# Reading side-chain substitutions in a minibinder for DNA polymerase V

The target is DNA polymerase V from Halomonadaceae, possibly a single domain of it. The site is formed mostly by loops and strands, with a short helical stretch, and it mixes nonpolar and charged side chains.

Target sequence: MHAQYLGPVDARPDPSLMFIDLSRYPASCYLMRAGDDAGVGGPVFEGDVLVVDEARHPSHGDLAVIMIDGVREVFQTLRVGPQFRFQPVGGGASRRIKPDLVLGVVVSLVRRCAA

The starting binder, a helical protein of 65 residues: MEEVEELIRELERVSYRLYNRYWDEDWEAAYSYWRAYRLYRRLLLEGRMSLEEAREIIERLRRQQ

This is the structural model for those sequences.
Amino acid sequence: MHAQYLGPVDARPDPSLMFIDLSRYPASCYLMRAGDDAGVGGPVFEGDVLVVDEARHPSHGDLAVIMIDGVREVFQTLRVGPQFRFQPVGGGASRRIKPDLVLGVVVSLVRRCAA
Amino acid sequence: MEEVEELIRELERVSYRLYNRYWDEDWEAAYSYWRAYRLYRRLLLEGRMSLEEAREIIERLRRQQ
Repeated sequence: MHAQYLGPVDARPDPSLMFIDLSRYPASCYLMRAGDDAGVGGPVFEGDVLVVDEARHPSHGDLAVIMIDGVREVFQTLRVGPQFRFQPVGGGASRRIKPDLVLGVVVSLVRRCAA
Repeated sequence: MEEVEELIRELERVSYRLYNRYWDEDWEAAYSYWRAYRLYRRLLLEGRMSLEEAREIIERLRRQQ
């Protein structure tokens, strides 16, 4: 699943993001918006705002942001003994990813629902 | 400055050796060494870590190799 980088949480906010209390997140966090390839089964849906902590260590079950060919993509982290494998959100086979390609862990999903 | 640049180069060298040693055997350890290197490099460049602290960290990392 690809995601659009929106900037760090301590940057001047985009007006479309004013519904989010960004003051609660550490400066190591940044925002992304989930793309149209998020799939229908969750946990992420198109248009979700993802709060990503670049300082957080990935653990089993975490959603990790990984750089693939110049694009930020979201993967689920799967622990296999001392190794991690990463499965694309939205579908695809798990793969091994070098640790230096990991750009953080999703710590919040923010979704604006119609009232 | 040449002293900061030399320390960053040495920090990168010792951290990269540990990263390469572990990334196929212990992904979490490799990640930790890489992220720590990026943090220490940033602190040195911003003047928030002393040269003495950097030397202590480098020596500690050398002993882990």

All structures and binding effects described here are predicted by computation rather than measured at the bench.

## 1. Leucine 7 to alanine, glutamate 25 to arginine

In the binder's first helix, Leu7 has no lasting target contact, while Glu25 makes a backbone hydrogen bond with target Gln83. Does a variant with alanine and arginine here gain or lose affinity?

Neither, by prediction, so the starting design stays. Ala7 also lacks a steady contact, and Arg25 only grazes target Pro82 and Gln83, which suggests that the lost bond contributes little.

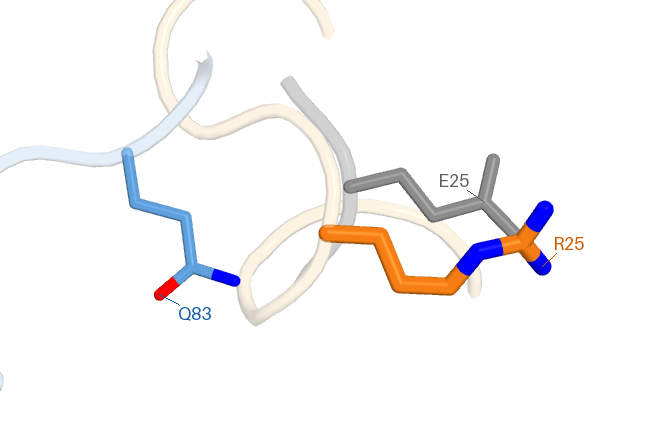
Glutamate 25 to arginine beside target Gln83, with the old side chain gray, the new one orange and the target blue. Throughout, dashed lines are the polar contacts of just the one model drawn; the text goes by what most predictions agree on, which may be fewer bonds.

## 2. Glutamate 25 to alanine, arginine 35 to isoleucine

Binder Glu25 bonds with target Gln83, and Arg35, in the binder's second helix, hydrogen-bonds to the backbone of target Glu54. Is binding better with alanine and isoleucine in their places?

No, predicted binding is about the same, and neither is kept. Both new residues merely brush the target. Elsewhere, binder Glu28 leaves target His57, while new hydrogen bonds join binder Ser32 to His57 and binder Tyr19 to the target's Asp100 backbone, perhaps offsetting the losses.

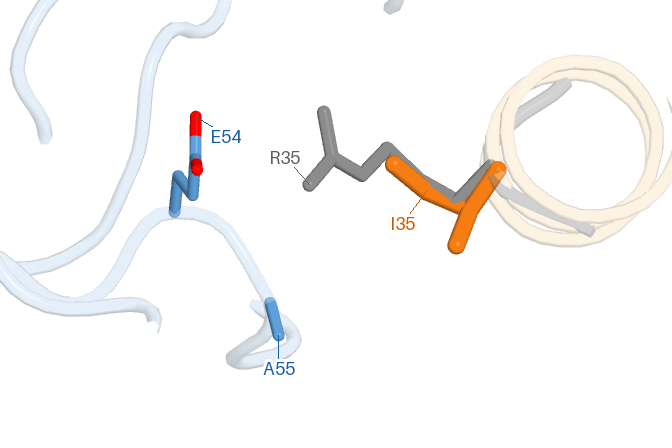
Arginine 35 to isoleucine, with target Glu54 and Ala55.

## 3. Glutamate 28 to arginine, tyrosine 31 to isoleucine

In the second helix, binder Glu28 rests against target His57 and Phe84 and forms a salt bridge with Arg79. Binder Tyr31 bonds to the target's Arg56 backbone and covers His57, Pro58, Pro99 and Val102. Could arginine and isoleucine here cost the binder some grip?

Yes, the predicted grip loosens, and the variant is dropped. No reliable pose emerges. Arginine may repel target Arg79, and isoleucine lacks tyrosine's ring and hydroxyl, but either substitution could be responsible.

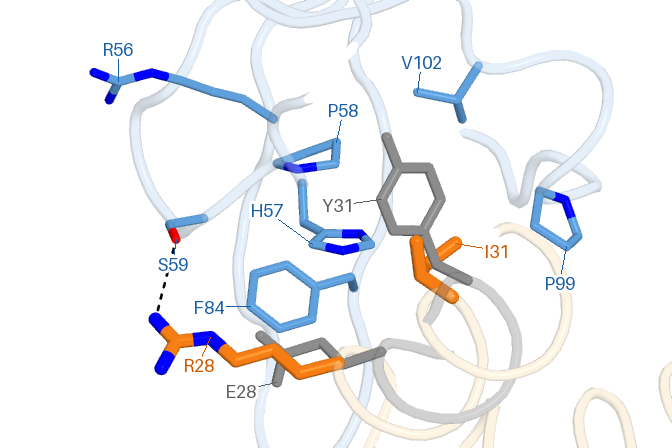
Tyrosine 31 to isoleucine and glutamate 28 to arginine, with target residues including His57, Pro58, Phe84 and Pro99.

## 4. Tyrosine 19 to arginine, tryptophan 34 to tyrosine

Binder Tyr19, in the first helix, lies against target Pro99 and Asp100 and hydrogen-bonds to the latter. Binder Trp34 meets the same aspartate from the second helix. Would arginine and tyrosine make the binder better?

Probably not; it looks unchanged, and neither is adopted. Arg19 forms a salt bridge with Asp100, while Tyr34 touches it and bonds to its backbone. Binder Glu25 and Tyr31 lose hydrogen bonds, so gains and losses may cancel.

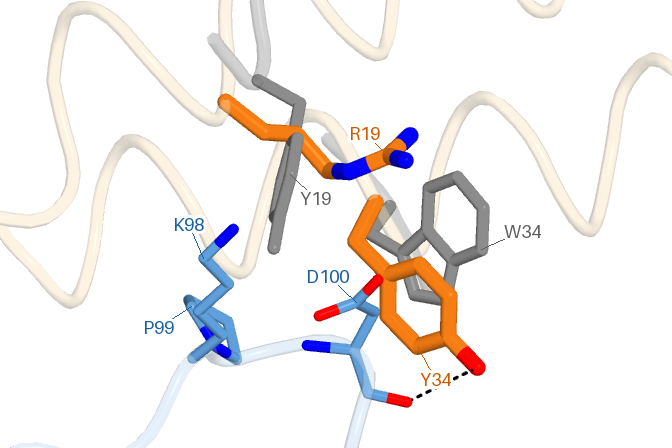
Tyrosine 19 to arginine and tryptophan 34 to tyrosine, with target Lys98, Pro99 and Asp100.

## 5. Glutamate 28 to serine, arginine 35 to lysine

Binder Glu28 contacts target His57, Arg79 and Phe84, and binder Arg35 bonds to the target's Glu54 backbone. Do serine and lysine here make the association less stable?

No, it is predicted to become far more stable, making this the best design so far. Binder Ser28 gives up the salt bridge but hydrogen-bonds to His57, and Lys35 preserves the Glu54 bond. Binder Trp27 now also touches His57, and binder Tyr19 bonds to the target's Asp100 backbone. A small polar residue may let the helix settle more snugly, though the two substitutions cannot be credited separately.

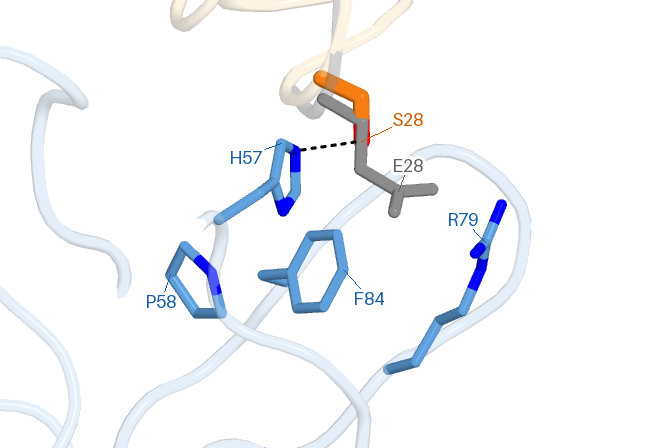
Glutamate 28 to serine, with target His57, Pro58, Arg79 and Phe84.

## 6. Aspartate 24 to glutamate

Near the end of the first helix, binder Asp24 has a backbone hydrogen bond with target Gln83 and a salt bridge with target Arg96. Can you tell whether glutamate here gains or loses affinity?

It gains predicted affinity and is carried forward. The contacts are the same, so they do not explain why. Possibly the longer side chain reaches Arg96 with less strain.

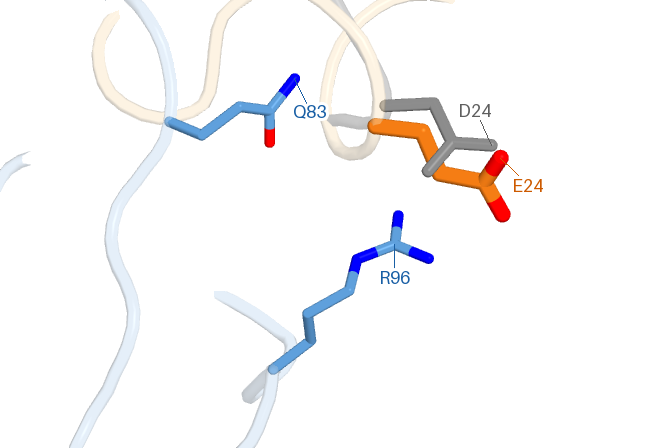
Aspartate 24 to glutamate, with target Gln83 and Arg96.

## 7. Tryptophan 27 to tyrosine

Binder Trp27, in the second helix, nestles among target His57, Pro58, Phe84, Phe86, Pro99 and Val102, and bonds to the backbones of Pro82 and Ile97. Does the binder bind better with tyrosine here?

No, predicted binding is far worse, so tryptophan stays. The variant cannot be placed with confidence. Tyrosine's smaller ring probably fills this largely nonpolar pocket poorly and cannot reproduce the indole's hydrogen bond to Ile97.

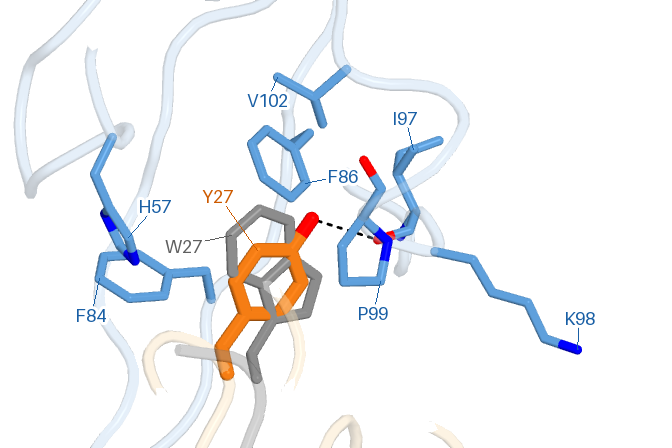
Tryptophan 27 to tyrosine, with target residues including Phe84, Phe86, Ile97 and Pro99.

## 8. Methionine 1 to serine, lysine 35 to serine

Met1, at the binder's tip, makes no steady contact, while binder Lys35 bonds to the target's Glu54 backbone. Could serine at both positions weaken the grip?

No, the modelled grip tightens, and both are kept. Ser1 has no stable partner, Ser35 scarcely reaches Glu54, and the binder shifts. Its Ala30 now meets target Pro99, and its Tyr31 gains packing, including on target Arg56. Binder Glu24 loses both its interactions, and binder Trp27 loses its bond to target Pro82. The new seating may explain the gain, although neither substitution is tested alone.

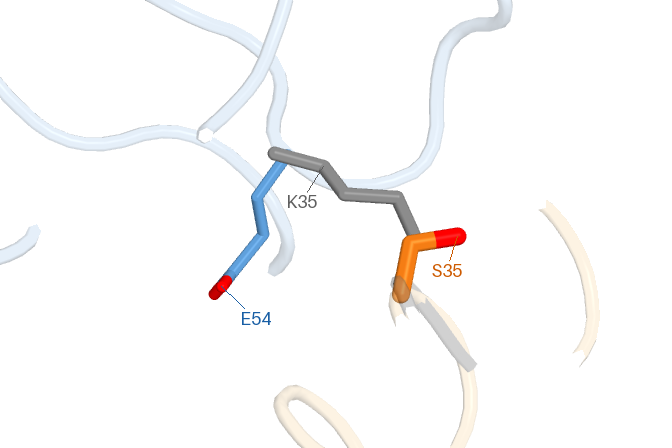
Lysine 35 to serine near target Glu54, with the old binder laid onto the new pose.

## 9. Arginine 42 to serine, arginine 48 to tyrosine

In the current pose, Arg42 of the binder's second helix bonds to the target's Ala27 backbone and forms a salt bridge with Glu54. Binder Arg48, in the following loop, pairs with target Asp10. Would serine and tyrosine improve the binder?

Probably not; it looks far worse, and both arginines remain. There is no trustworthy pose to inspect, but removing positive charges that face acidic target residues is a plausible cause.

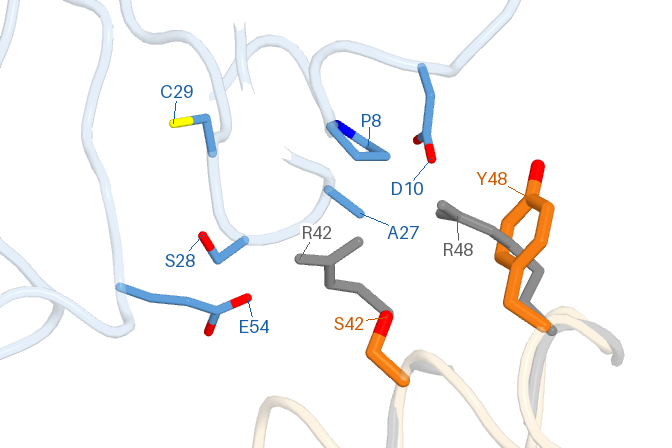
Arginine 42 to serine and arginine 48 to tyrosine, laid onto the earlier pose near target Asp10, Ala27 and Glu54.

## 10. Arginine 42 to tyrosine

Here only binder Arg42, the partner of target Ala27 and Glu54, changes. Does tyrosine make the association less stable?

Yes, computed stability falls sharply, and the variant is set aside. Tyr42 finds no lasting contact and the pose moves. Binder Glu24 and Trp27 recover their earlier bonds, but binder Ala30, Tyr31 and Arg38 lose contacts with target Pro99, Arg56 and Asp100, respectively. Arginine's reach and charge appear to hold the newer seating in place.

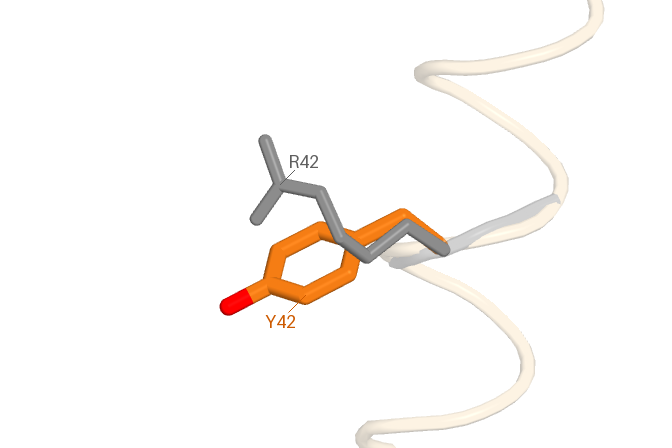
Arginine 42 to tyrosine, with the old binder laid onto the new pose and no target residue near enough to draw.

## 11. Tryptophan 27 to leucine, arginine 38 to isoleucine

Binder Trp27 fills the pocket by target Phe84 and Phe86. Further along the helix, binder Arg38 bonds to the backbones of target Asp100 and Val102 and leans on Leu103. Would you expect leucine and isoleucine to gain or lose affinity?

The variant loses a great deal of predicted affinity and is discarded. Its pose is uncertain. Neither new side chain can donate a hydrogen bond, and leucine is much smaller than tryptophan. Variant 7 suggests that losing Trp27 could suffice, leaving Arg38's share unknown.

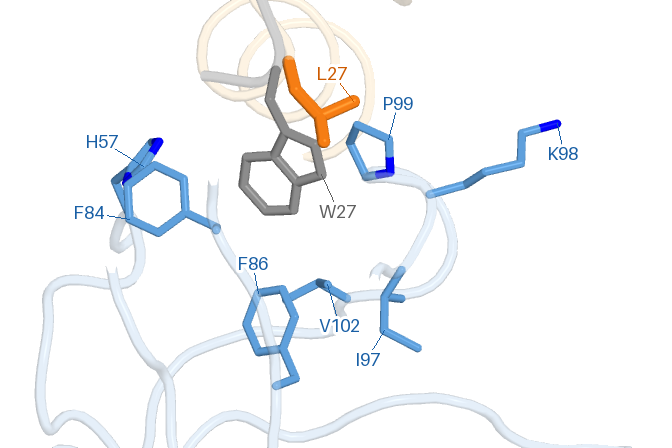
Tryptophan 27 to leucine, laid onto the earlier pose among target Phe84, Phe86, Ile97 and Pro99.

## 12. Tryptophan 23 to methionine, tyrosine 31 to tryptophan

Binder Trp23, in the first helix, lies on target Lys98 and Pro99. Binder Tyr31 spans target Arg56, His57, Pro58, Pro99 and Val102. Is binding better with methionine and tryptophan?

No, it is predicted to be about the same, so the best design so far stands. Met23 holds only Pro99. Trp31 covers tyrosine's patch plus target Ala55, and bonds to the backbone of Val102 instead of Arg56. Position 31 seems to accept either large aromatic.

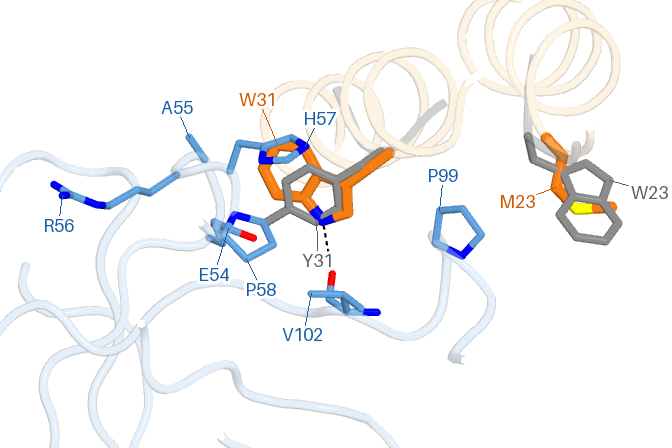
Tyrosine 31 to tryptophan and tryptophan 23 to methionine, with target residues including Ala55, Arg56, Pro99 and Val102.

## 13. Tyrosine 16 to arginine, isoleucine 58 to valine

Neither Tyr16, in the binder's first helix, nor Ile58, in its third, touches the target consistently. Could arginine and valine here cost some grip?

No, the predicted grip tightens, and both join the best design so far. Neither new residue makes a steady contact, so the interface offers no explanation. An effect on the binder's own packing or charge is possible.

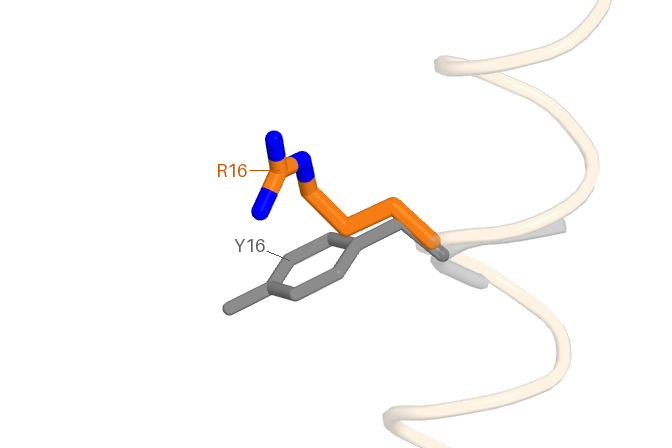
Tyrosine 16 to arginine, with no target residue close enough to show.

## 14. Glutamate 46 to glutamine, arginine 48 to histidine

Binder Glu46, late in the second helix, puts a negative charge near target Asp10, the salt-bridge partner of binder Arg48. Would glutamine and histidine make a better binder?

Probably not; it looks much the same, and neither is retained. Gln46 skims target Pro8 and Asp10, while His48 touches and hydrogen-bonds to Asp10. These contacts may stand in for the salt bridge.

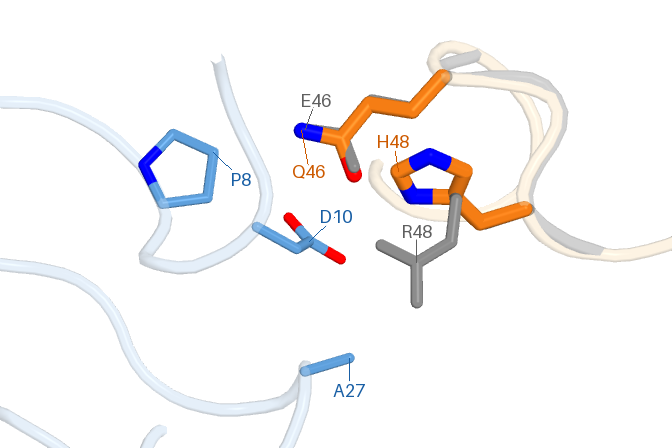
Arginine 48 to histidine and glutamate 46 to glutamine, with target Pro8, Asp10 and Ala27.

## 15. Arginine 17 to lysine, glutamate 46 to glutamine

Binder Arg17, in the first helix, has no regular target partner, and binder Glu46 still sits near target Asp10. Do lysine and glutamine destabilize the association?

No, predicted stability is about the same, and the design is left as it was. Lys17 finds no partner either, and Gln46 again makes only glancing contact. Together with variant 14, this suggests that the neighboring negative charges cost little.

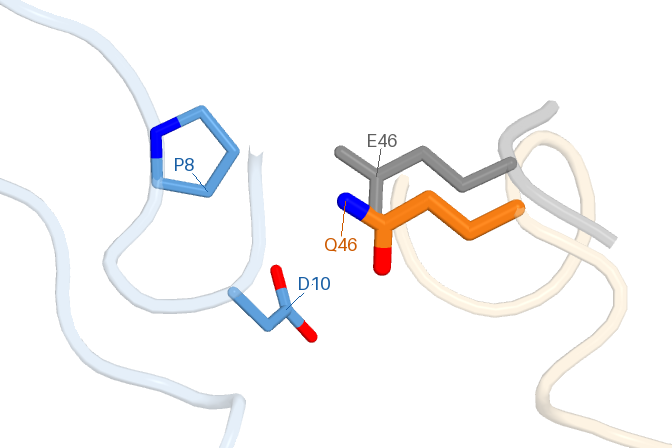
Glutamate 46 to glutamine, with target Pro8 and Asp10.

## 16. Tyrosine 19 to asparagine, leucine 43 to phenylalanine

Binder Tyr19 rests on target Pro99 and Asp100, bonding to the aspartate's side chain and backbone. Binder Leu43, in the second helix, just brushes target Ala27. Do asparagine and phenylalanine raise or lower affinity?

Predicted affinity drops steeply, and neither is kept. Asn19 touches the same residues without the hydrogen bonds, and Phe43 has no steady contact. The pose shifts: binder Arg16 pairs with Asp100, but binder Ala30, Tyr31 and Arg38 lose contacts as in variant 10. Asparagine may be too short where the longer arginine was tolerated, though phenylalanine could also contribute.

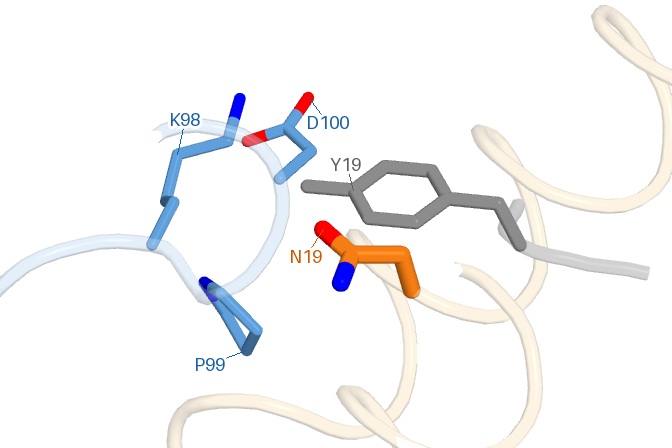
Tyrosine 19 to asparagine, with target Lys98, Pro99 and Asp100.

## What this target wants from a binder

The best design overall is variant 13, which also carries the substitutions of variants 5, 6 and 8. It is predicted to bind far better than the start, with a confidently modelled interface.

Its sequence: SEEVEELIRELERVSRRLYNRYWEEDWSAAYSYWSAYRLYRRLLLEGRMSLEEAREIVERLRRQQ

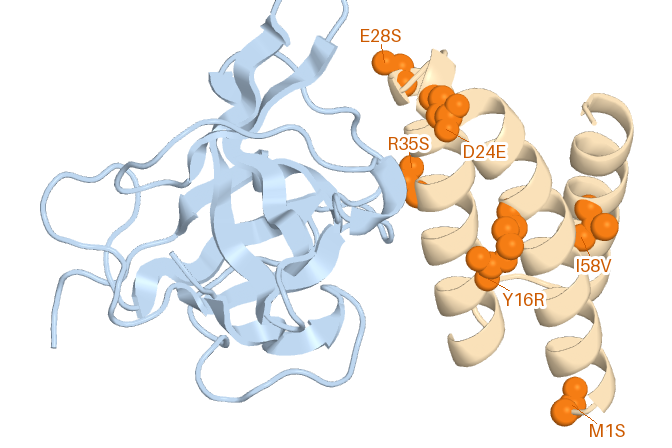
The final complex, with the target pale blue, the binder pale orange and side chains that differ from the start as orange spheres.

The predictions favor an interface carried mainly by the binder's second helix. It presents tryptophan at 27 to the nonpolar pocket, a large aromatic at 31 to target Pro58 and Pro99, and arginine at 42 to target Ala27 and Glu54. Around target Pro99 and Asp100, binder Trp23, Ala30 and Trp34 add packing, and Arg38 bonds to the backbone.

On the weaker evidence of paired substitutions, the predictions also favor small serines at binder positions 28 and 35, a long hydrogen-bond donor at 19, and a partner for target Asp10 at 48. They argue most clearly against shrinking Trp27 or replacing Arg42, and more tentatively against a bulky positive residue at 28, isoleucine at 31 or 38, and a short side chain at 19.